The target is a MarR family winged helix-turn-helix transcriptional regulator from unclassified Paenibacillus, and the binder is an antibody Fv with one heavy and one light variable domain. Residues are numbered sequentially along each chain.

Target sequence: MAKEMGQVFSSSVKTSCTKLEILCHIHSRTEMNQLELQTLLGVDAAAVTRHLRDLKEQQLIFSRKNENDKRNIIVALTPQGESELTELTRRKELFLDKMTRDFSDEELKVMTSFIARISSNLK

Starting binder, the first current lead: VH: EVQLQQSGAELVRAGSSVKMSCKASGYDFTNHNMNWVKQRPGQGLEWIGYIFPKNDYTKYNEKFKGKTTLTVDKSSSTAYMQLRSLTSEDSAVYFCARDAVTAESIFLAYWGQGTTLTVSS VL: DIQMTQTTSSLSASLGDRVTISCRASQDASYPYNWYQQKPDGTVSLLIYYTDSLASGVPSRFSGSGSGTDYSLTISNLEQEDIATYFCQQFHGNTFTFGGGTKLEIK

A model of the two together, with the target as the first chain:
């Protein structure tokens, strides 16, 4: 289910959940170093590097080296990345609306509590 | 070939408004930001803002908020800049410019020829 | 808010000279510079991006260098067509900031 939801998200929104999260984090901070991004996302360095490479190929972000620390890669949104983030966020909202269609508020609260309990049991 | 063709020189009175155009060709107009730059006589370049034609997203230099409105017409691949409440400080050449992005850099790769605005008292 | 300073507003040099134009940011290290050329007819074009990368079609006599807050543009063998005004520029916070320009003239 989670893999199928991720695939539908990507086809509907035209980016992955993780890539959109990366864009939002960078936007809120103007720029970020790559190591900060790894910590915030809780994913390994290889996964972050792949996502950043894909976002650079789409011209949504760019990077530079910090001259005071050559290992410190700084990433920032491009003008295109900032411009497209509004549309990507709109598509995400539409996906979430579609996913939760025909659920009542009470059903969503119960589902959230079940997921939280499952998550707690796995700790 | 990317080309940006700007509208002709304007002579307008103080207090009025003006709208100038930048017609783009040679690329997908909807997928690139269009930037605008001001240059007063004998002075340097000053970035005004950009518009993204796909969704009309705009970003302005704070100095130009309230003075400037950026719009596009996607069907004609044309960007517009409107200046309101004109004063002599608005007399300048105005350029449109399309940005370009590499993995490590952002720059204004393609420039229009400029539109000269003269504001008379 | 970044300010970019080109302390030399006008420069005169002879054909064949080596010319250097300087640019300094008021603060911030680590942001690469771009350089633009404005010909006397008003035409503006990209010359250098990312400190030292030549734009397409730019002659190899142009070069850029620098680090931190201090950057420069060098023309190694000045030619008549290099009569122009040169602007440095940084991109930060999704904004473009330009230096004041340096006008280059031939003696």
């Amino acid at each position: 289910m989670a893999k199928e939801m991720g695939q539908v998200f990507s086809s509907s929104v035209k980016t992955s959940c993780t890539k959109l999260e990366i864009l939002c984090h960078i936007h809120s901070r103007t720029e970020m170093n790559q190591l900060e991004l790894q910590t915030l996302l809780g994913v390994d360095a290889a996964a972050v590097t792949r996502h950043l490479r894909d976002l650079k190929e789409q011209q949504l972000i760019f990077s530079r080296k910090n001259e005071n620390d050559k290992r410190n890669i700084i990433v920032a949104l491009t003008p295109q990345g900032e411009s497209e983030l509004t549309e990507l966020t709109r598509r995400k909202e539409l996906f979430l609306d579609k996913m939760t269609r025909d659920f009542s508020d009470e059903e969503l609260k119960v589902m959230t509590s079940f997921i939280a309990r499952i998550s707690s049991n796995l700790k | 070939e990317v080309q940006l063709q700007q509208s002709g020189a304007e002579l307008v009175r103080a207090g009025s408004s003006v709208k100038m155009s930048c017609k783009a060709s040679g690329y997908d107009f909807t997928n690139h930001n269009m930037n605008w730059v001001k240059q007063r006589p004998g002075q340097g370049l000053e970035w005004i803002g950009y518009i993204f034609p796909k969704n009309d997203y705009t970003k302005y230099n704070e100095k130009f908020k309230g003075k400037t409105t950026l719009t596009v017409d996607k069907s004609s691949s044309t960007a517009y800049m409107q200046l309101r409440s004109l004063t002599s400080e608005d007399s300048a050449v105005y350029f449109c410019a399309r940005d370009a992005v590499t993995a490590e850099s952002i720059f204004l790769a393609y420039w229009g020829q400029g539109t000269t605005l003269t504001v008379s008292s | 808010d970044i300010q970019m300073t080109q302390t030399t507003s006008s420069l005169s040099a002879s054909l064949g000279d080596r010319v250097t134009i300087s640019c300094r940011a008021s603060q911030d290290a680590s942001y690469p510079y771009n350089w633009y050329q404005q010909k006397p007819d008003g035409t503006v074009s990209l010359l250098i991006y990312y400190t030292d990368s030549l734009a397409s079609g730019v002659p190899s006599r142009f070069s850029g260098s620098g680090s931190g807050t201090d950057y420069s543009l060098t023309i190694s063998n000045l030619e008549q067509e290099d009569i122009a005004t040169y602007f440095c520029q940084q991109f930060h916070g999704n904004t473009f900031t330009f230096g004041g320009g340096t006008k280059l003239e031939i003696k």

Every structure and outcome below is computed by a prediction model, and none has been tested in the laboratory.

Q: Evaluate how heavy Lys59Ser/Ile106Leu affects this binder compared with the current lead.

A: It probably underperforms the lead, which stays unchanged. Lys59 sits in CDR-H2 and Ile106 in CDR-H3. The first substitution swaps a positive charge for a small polar group; the second keeps a nonpolar side chain of similar size. Neither the lead nor the mutant has a reliable predicted placement on the target, so contacts cannot explain the drop or say which substitution matters.

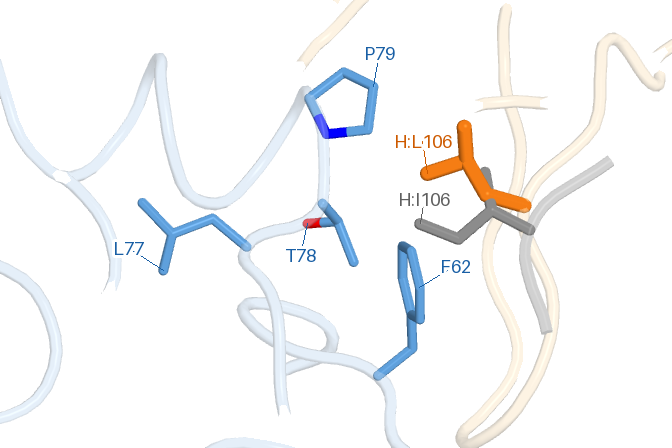
Close-up of heavy Ile106Leu, with the old side chain in gray, the new one in orange, and target Phe62, Leu77, Thr78 and Pro79 in blue. Throughout, dashed lines are the polar contacts of just the one model drawn; some don't hold up in repeat predictions, and the text doesn't count them.

Q: Classify the effect of heavy Tyr50Asp/Lys59Tyr/Ala103His on interface affinity: enhancing, neutral, or detrimental?

A: Detrimental, by prediction, so the lead again stays as it was. Tyr50 and Lys59 are in CDR-H2, and Ala103 is in CDR-H3. The mutant trades an aromatic ring for a negative charge, a positive charge for an aromatic ring, and a tiny side chain for a larger polar one. With no trustworthy placement before or after, the cause remains open.

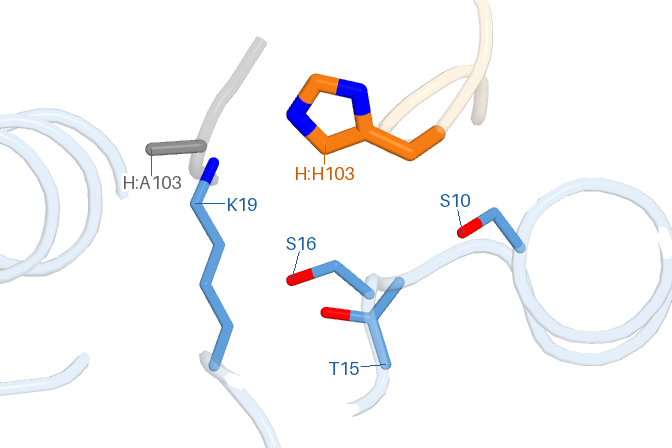
Close-up of heavy Ala103His, with the old binder laid onto the new pose and target Ser10, Thr15, Ser16 and Lys19 drawn.

Q: Is heavy Asn33Val/Ala103Tyr likely to be harmful to binding?

A: No, it is likely beneficial, and by a large margin. Both substitutions carry forward into a new current lead, which now has a confident predicted placement. In CDR-H1, Val33 rests against target Pro79. In CDR-H3, Tyr103 lies against target Lys56, while its backbone hydrogen-bonds with the backbone of target Ser63. A nonpolar valine plausibly suits Pro79 better than a polar asparagine. The two substitutions arrive together, however, and the old contacts are unknown, so the gain cannot be divided between them.

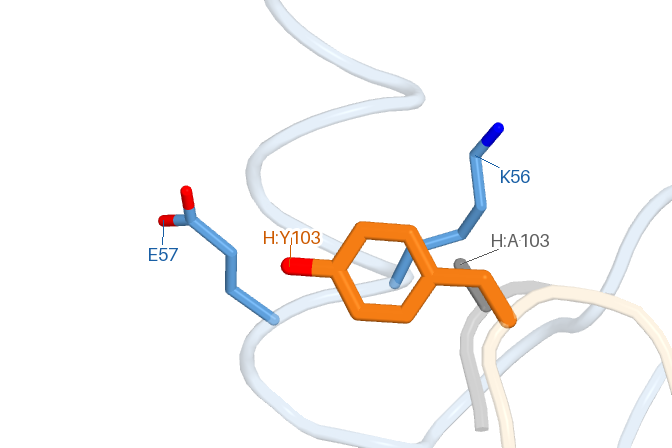
Close-up of heavy Ala103Tyr, with target Lys56 and Glu57 drawn.

Q: Evaluate how heavy Tyr50Asn/light Ala29Ser affects this binder compared with the current lead.

A: It probably underperforms the lead, so neither substitution is kept. In CDR-H2, Tyr50 packs against target Pro79 and hydrogen-bonds to target Glu82; Asn50 only grazes Pro79 and loses the bond. In CDR-L1, Ser29 keeps the backbone hydrogen bond that Ala29 makes to target Arg64. Heavy Val33 also gains contact with target Gln80. The likelier cause is the loss of the aromatic ring at heavy 50, though the mutant does not isolate it.

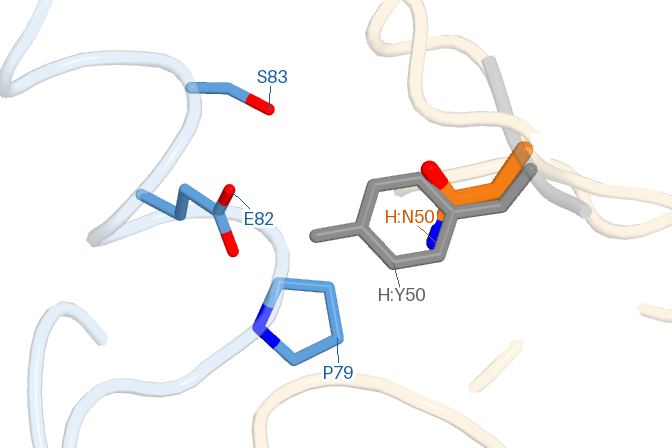
Close-up of heavy Tyr50Asn, with target Pro79, Glu82 and Ser83 drawn.

Q: Classify the effect of heavy Tyr103Ser/light Asn94Gln on interface affinity: enhancing, neutral, or detrimental?

A: Enhancing, by prediction, and both substitutions join the current lead. In CDR-H3, Ser103 gives up the tyrosine's contact with target Lys56 but keeps the backbone-to-backbone hydrogen bond with target Ser63. In CDR-L3, Asn94 hydrogen-bonds to target Glu82, whereas the longer Gln94 bonds to the backbone of target Leu77 and still packs on Glu82. Elsewhere, heavy Tyr50 loses its hydrogen bond to Glu82 and heavy Lys59 its salt bridge with the same residue. The new bond to Leu77 may help, but the contacts do not show why it should outweigh these losses.

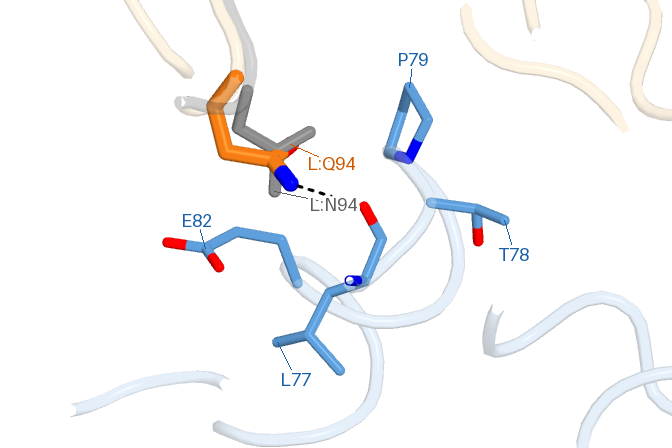
Close-up of light Asn94Gln, with target Leu77, Thr78, Pro79 and Glu82 drawn.

Q: Is heavy Phe52Arg/Glu104Asp/light Ser30Asp likely to be harmful to binding?

A: Yes, it is likely harmful, and the lead is retained. In CDR-H2, Phe52 packs on target Gln80, Ser83 and Glu84; Arg52 keeps contact with Ser83, hydrogen-bonds to it and forms a salt bridge with Glu84. In CDR-H3, residue 104 has only slight contact with target Phe62 and Ser63 either way. In CDR-L1, residue 30 keeps its backbone hydrogen bond to target Arg64, but Asp30 brings a negative charge near target Glu67. That repulsion is one possible reason for the decline, with the three substitutions untested separately.

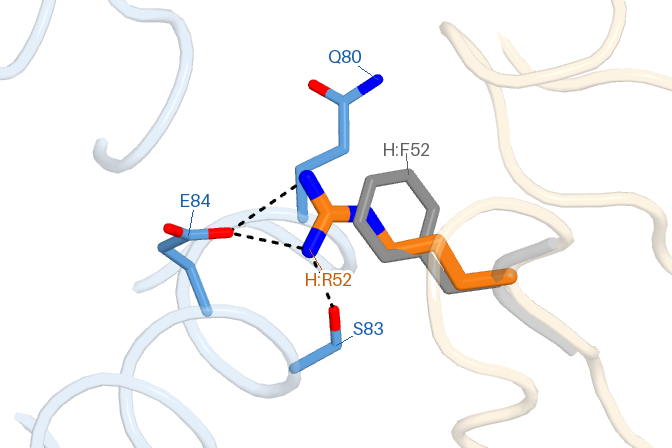
Close-up of heavy Phe52Arg, with target Gln80, Ser83 and Glu84 drawn.

Q: Evaluate how heavy Tyr50Glu/Lys54Arg/Ile106Thr affects this binder compared with the current lead.

A: It probably underperforms the lead by a wide margin, and nothing is carried forward. In the lead, CDR-H2 places Tyr50 on target Pro79 and Lys54 in a salt bridge with target Glu84, while Ile106 in CDR-H3 covers target Phe62, Thr78 and Pro79. The mutant has no reliable placement, so its new contacts are unknown. Putting a charged glutamate where an aromatic ring met Pro79 is a plausible cause, but the three substitutions cannot be separated.

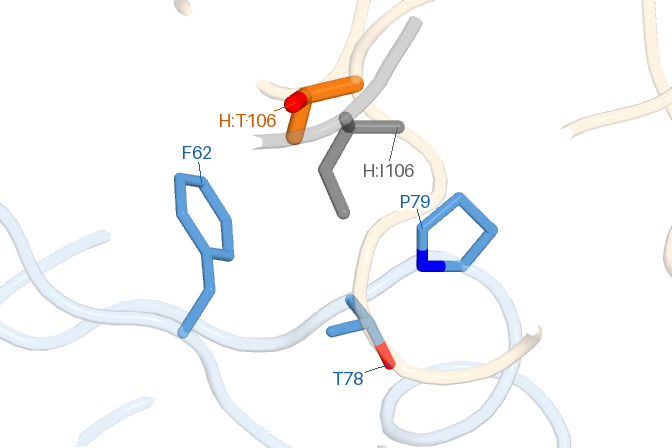
Close-up of heavy Ile106Thr, with the mutant laid onto the earlier design's pose and target Phe62, Thr78 and Pro79 drawn.

Q: Classify the effect of heavy Ser105Ala/light Ser30Lys on interface affinity: enhancing, neutral, or detrimental?

A: Neutral, by prediction, so the lead does not change. Heavy residue 105, in CDR-H3, has only faint contact with target Phe62 before and after. In CDR-L1, Lys30 keeps the backbone hydrogen bond to target Arg64, exchanges contact with target Glu67 for contact with target Ile74, and adds a salt bridge with target Glu31. Light Ala29 loses its own backbone hydrogen bond to Arg64, which may offset part of that gain.

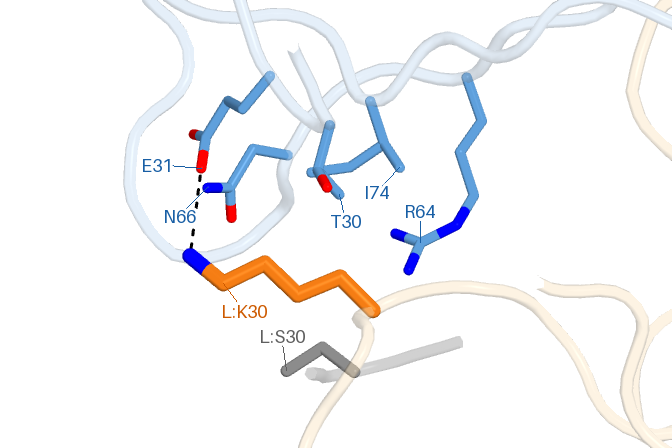
Close-up of light Ser30Lys, with the old binder laid onto the new pose and target Thr30, Glu31, Arg64, Asn66 and Ile74 drawn.

Q: Is heavy Asn55Pro/light Gln94Phe likely to be harmful to binding?

A: Yes, it is likely very harmful, and the lead stands. In CDR-H2, the Asn55 side chain hydrogen-bonds to the backbone of target Ser83; Pro55 merely brushes Ser83 and Glu87. In CDR-L3, Phe94 packs on target Leu77 and Glu82 but loses Gln94's hydrogen bond to the Leu77 backbone. Nearby, heavy Lys54 exchanges its salt bridge with target Glu84 for a backbone hydrogen bond to Ser83, and heavy Phe52 loses contact with Glu84. Both new side chains lack hydrogen-bonding groups, which may account for some of the damage.

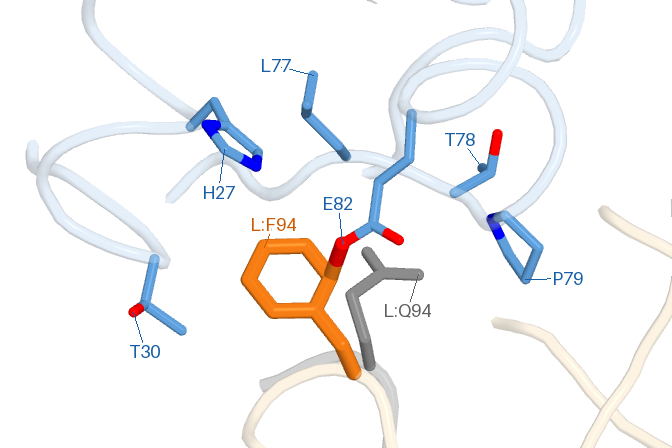
Close-up of light Gln94Phe, with target His27, Thr30, Leu77, Thr78, Pro79 and Glu82 drawn.

Q: Evaluate how heavy Phe52Val/Asp99Leu/light Ser30Lys affects this binder compared with the current lead.

A: It probably outperforms the lead, and all three substitutions are carried forward. In CDR-H2, Val52 leaves target Gln80 and Glu84 but packs on target Pro79 and Ser83. In CDR-H3, Asp99 scarcely meets Pro79, whereas Leu99 packs on it. In CDR-L1, Lys30 forms a salt bridge with target Glu31, touches target Ile74 and keeps its backbone hydrogen bond to target Arg64. Light Tyr31 gains contact with target Thr30 and Ile74 but loses a hydrogen bond to Glu31; heavy Lys54 loses its salt bridge with Glu84, and light Ala29 its bond to Arg64. Added nonpolar contact around Pro79 may underlie the gain, though no single substitution can claim it.

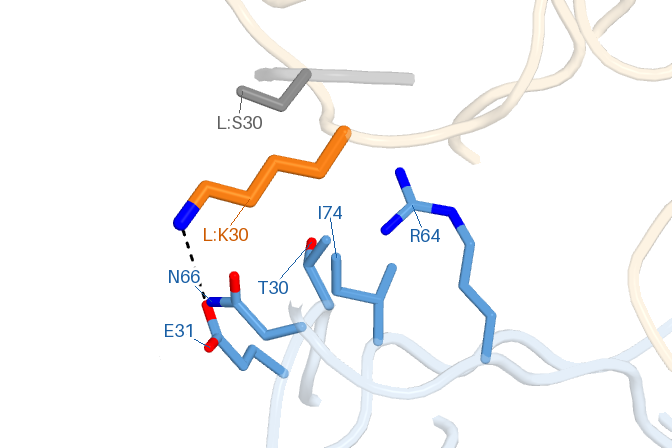
Close-up of light Ser30Lys, with the old binder laid onto the new pose and target Thr30, Glu31, Arg64, Asn66 and Ile74 drawn.

Q: Classify the effect of heavy Glu104Asp/Ile106Val on interface affinity: enhancing, neutral, or detrimental?

A: Neutral, by prediction, so the lead is unchanged. Both residues are in CDR-H3. Glu104 packs on target Arg64, while the shorter Asp104 has only light contact there and with target Phe62 and Ser63. Val106 stays on Phe62 and Thr78 but gives up Pro79, which heavy Val52 also leaves. The substitutions preserve charge at 104 and nonpolar character at 106, a plausible reason for the small effect.

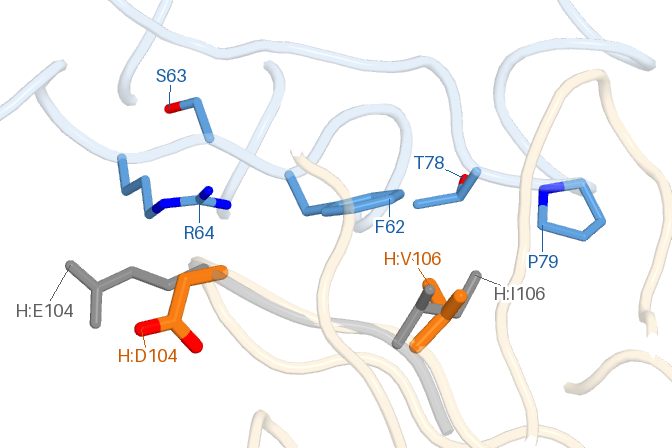
Close-up of heavy Ile106Val and Glu104Asp, with target Phe62, Ser63, Arg64, Thr78 and Pro79 drawn.

Q: Is heavy Asn31Pro/light Gln94Glu likely to be harmful to binding?

A: Yes, it is likely harmful, and the lead is kept. Heavy residue 31, in CDR-H1, contacts the target only weakly in either form. In CDR-L3, Glu94 loses Gln94's hydrogen bond to the backbone of target Leu77 and sets a negative charge close to target Glu82. Light Tyr31 also loses contacts with target Thr30 and Ile74 and its bond to the Val75 backbone, while heavy Lys54 gains a salt bridge with target Glu84. Like-charge repulsion at Glu82 is a reasonable suspect, not an isolated cause.

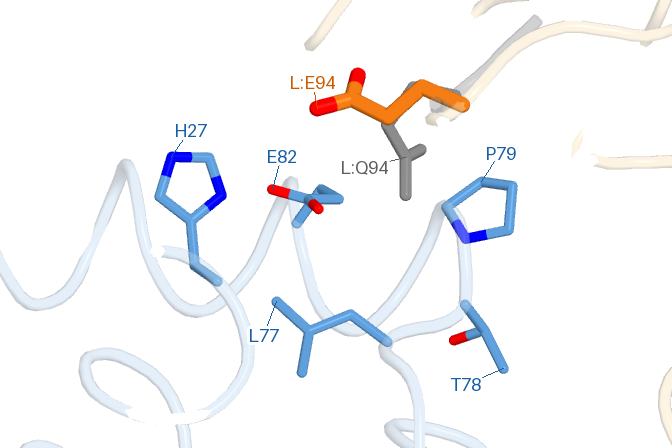
Close-up of light Gln94Glu, with target His27, Leu77, Thr78, Pro79 and Glu82 drawn.

Q: Evaluate how heavy Glu104Asp/light Pro32Asn affects this binder compared with the current lead.

A: It probably matches the lead, which remains in place. In CDR-H3, Asp104 loosens Glu104's packing on target Arg64. In CDR-L1, Pro32 has no lasting target contact, and Asn32 adds only a faint one with target Phe62 and Arg64. Light Tyr31 loses its contacts with target Thr30 and Ile74 and its bond to the Val75 backbone, while heavy Asn55 gains a hydrogen bond to target Ser83. The contacts do not settle why these losses appear to cost so little.

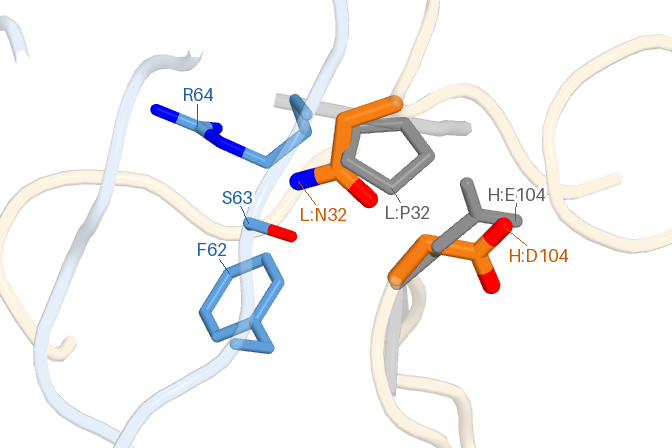
Close-up of heavy Glu104Asp and light Pro32Asn, with target Phe62, Ser63 and Arg64 drawn.

Q: Classify the effect of heavy Val33Ser/Tyr50Val/Val52Arg on interface affinity: enhancing, neutral, or detrimental?

A: Detrimental, by prediction, so none of the three is adopted. In CDR-H1, Val33 packs on target Pro79 and Gln80, but Ser33 barely reaches them. In CDR-H2, Val50 still packs on Pro79, while Arg52 leaves Pro79 for target Gln80 and Ser83, adding a hydrogen bond to Ser83 and a salt bridge with target Glu84. Heavy Tyr57 loses contact with target Thr86. Reduced nonpolar cover over Pro79 may outweigh the new polar contacts, although the substitutions are not tested singly.

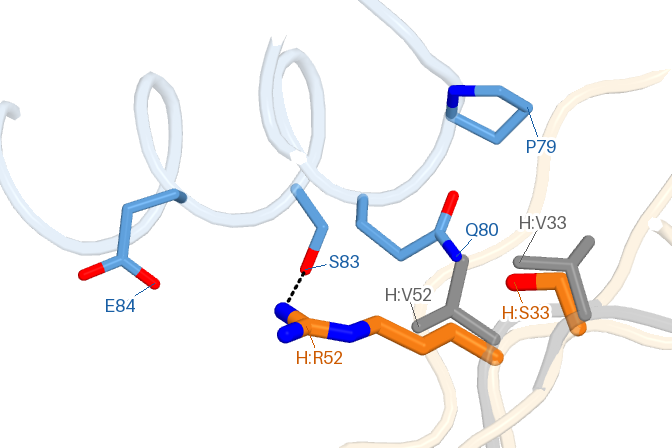
Close-up of heavy Val52Arg and Val33Ser, with target Pro79, Gln80, Ser83 and Glu84 drawn.

Q: Is heavy Asn55Thr/Ile106Thr likely to be harmful to binding?

A: No, it is likely neutral, and the lead stays. In CDR-H2, Thr55 forms a hydrogen bond to target Ser83, where Asn55 has only slight contact. In CDR-H3, Thr106 keeps contact with target Phe62 but loses Thr78 and Pro79. The polar gain may balance the nonpolar loss.

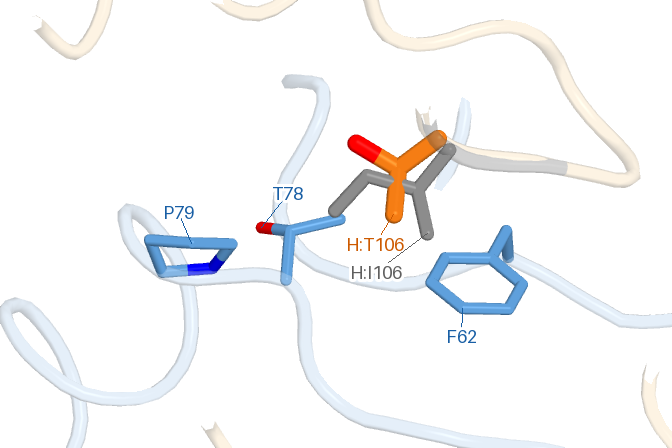
Close-up of heavy Ile106Thr, with target Phe62, Thr78 and Pro79 drawn.

Q: Evaluate how heavy Ser103Gly/light Tyr31Phe affects this binder compared with the current lead.

A: It probably matches the lead, so neither substitution is carried forward. In CDR-H3, Gly103 preserves the backbone-to-backbone hydrogen bond with target Ser63. In CDR-L1, Phe31 loses Tyr31's bond to the Val75 backbone and its contact with target Thr30, but spreads over target Phe62, Ser63, Arg64, Ile74, Val75 and Ala76. Light Lys30 loses its salt bridge with target Glu31 while still touching it. Retaining an aromatic ring at light 31 may help offset the lost polar contacts.

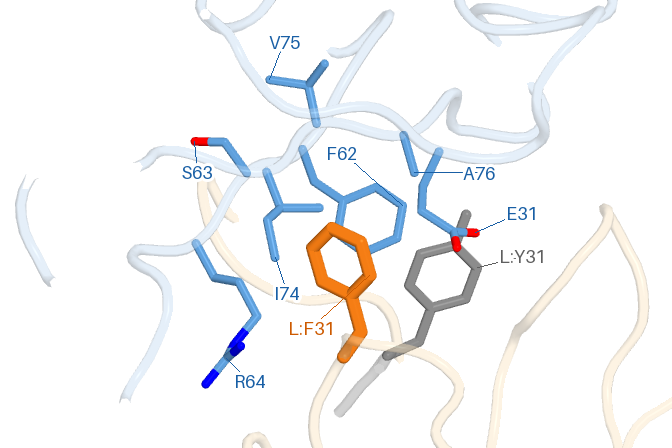
Close-up of light Tyr31Phe, with target Glu31, Phe62, Ser63, Arg64, Ile74, Val75 and Ala76 drawn.

The overall best is the current lead that took in heavy Phe52Val/Asp99Leu/light Ser30Lys. It also carries heavy Asn33Val, heavy Ser103 in place of the original alanine, and light Asn94Gln. It is predicted to be far better than the starting binder, with a confident modelled interface.

Overall best binder: VH: EVQLQQSGAELVRAGSSVKMSCKASGYDFTNHVMNWVKQRPGQGLEWIGYIVPKNDYTKYNEKFKGKTTLTVDKSSSTAYMQLRSLTSEDSAVYFCARLAVTSESIFLAYWGQGTTLTVSS VL: DIQMTQTTSSLSASLGDRVTISCRASQDAKYPYNWYQQKPDGTVSLLIYYTDSLASGVPSRFSGSGSGTDYSLTISNLEQEDIATYFCQQFHGQTFTFGGGTKLEIK

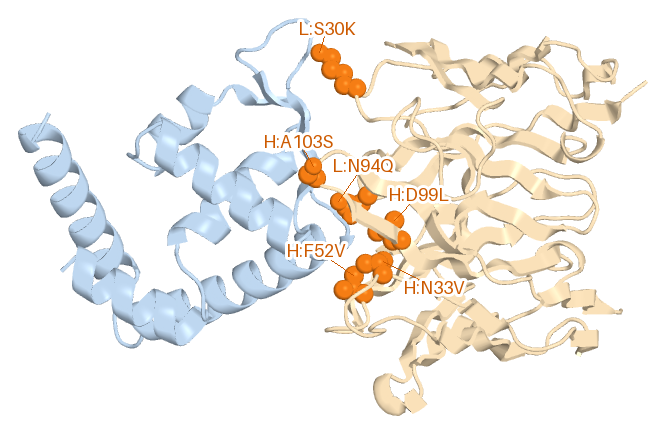
The whole final complex, with the target in pale blue, the binder in pale orange, and the side chains that differ from the start as orange spheres.

Q: What does this target want from a binder?

A: The predictions favor a nonpolar heavy-chain surface over target Pro79: valine at 33 and 52, tyrosine at 50 and leucine at 99. Every mutant that replaces Tyr50 fares worse, though always alongside other substitutions. Arginine at 52 also appears only in worse mutants, despite its salt bridge with target Glu84. Heavy 106 suits isoleucine against target Phe62, Thr78 and Pro79, but valine or threonine can be tolerated in some combinations.

At heavy 103, the backbone bond to target Ser63 persists with tyrosine, serine or glycine, so a large side chain seems unnecessary. On the light chain, the predictions favor glutamine at 94, lysine at 30 near target Glu31, and an aromatic residue at 31. They advise against adding negative charge near target Glu67 or Glu82, and against giving up the polar side chains at heavy 55 and light 94 together. Because substitutions were combined throughout, these are preferences to test, not proven rules.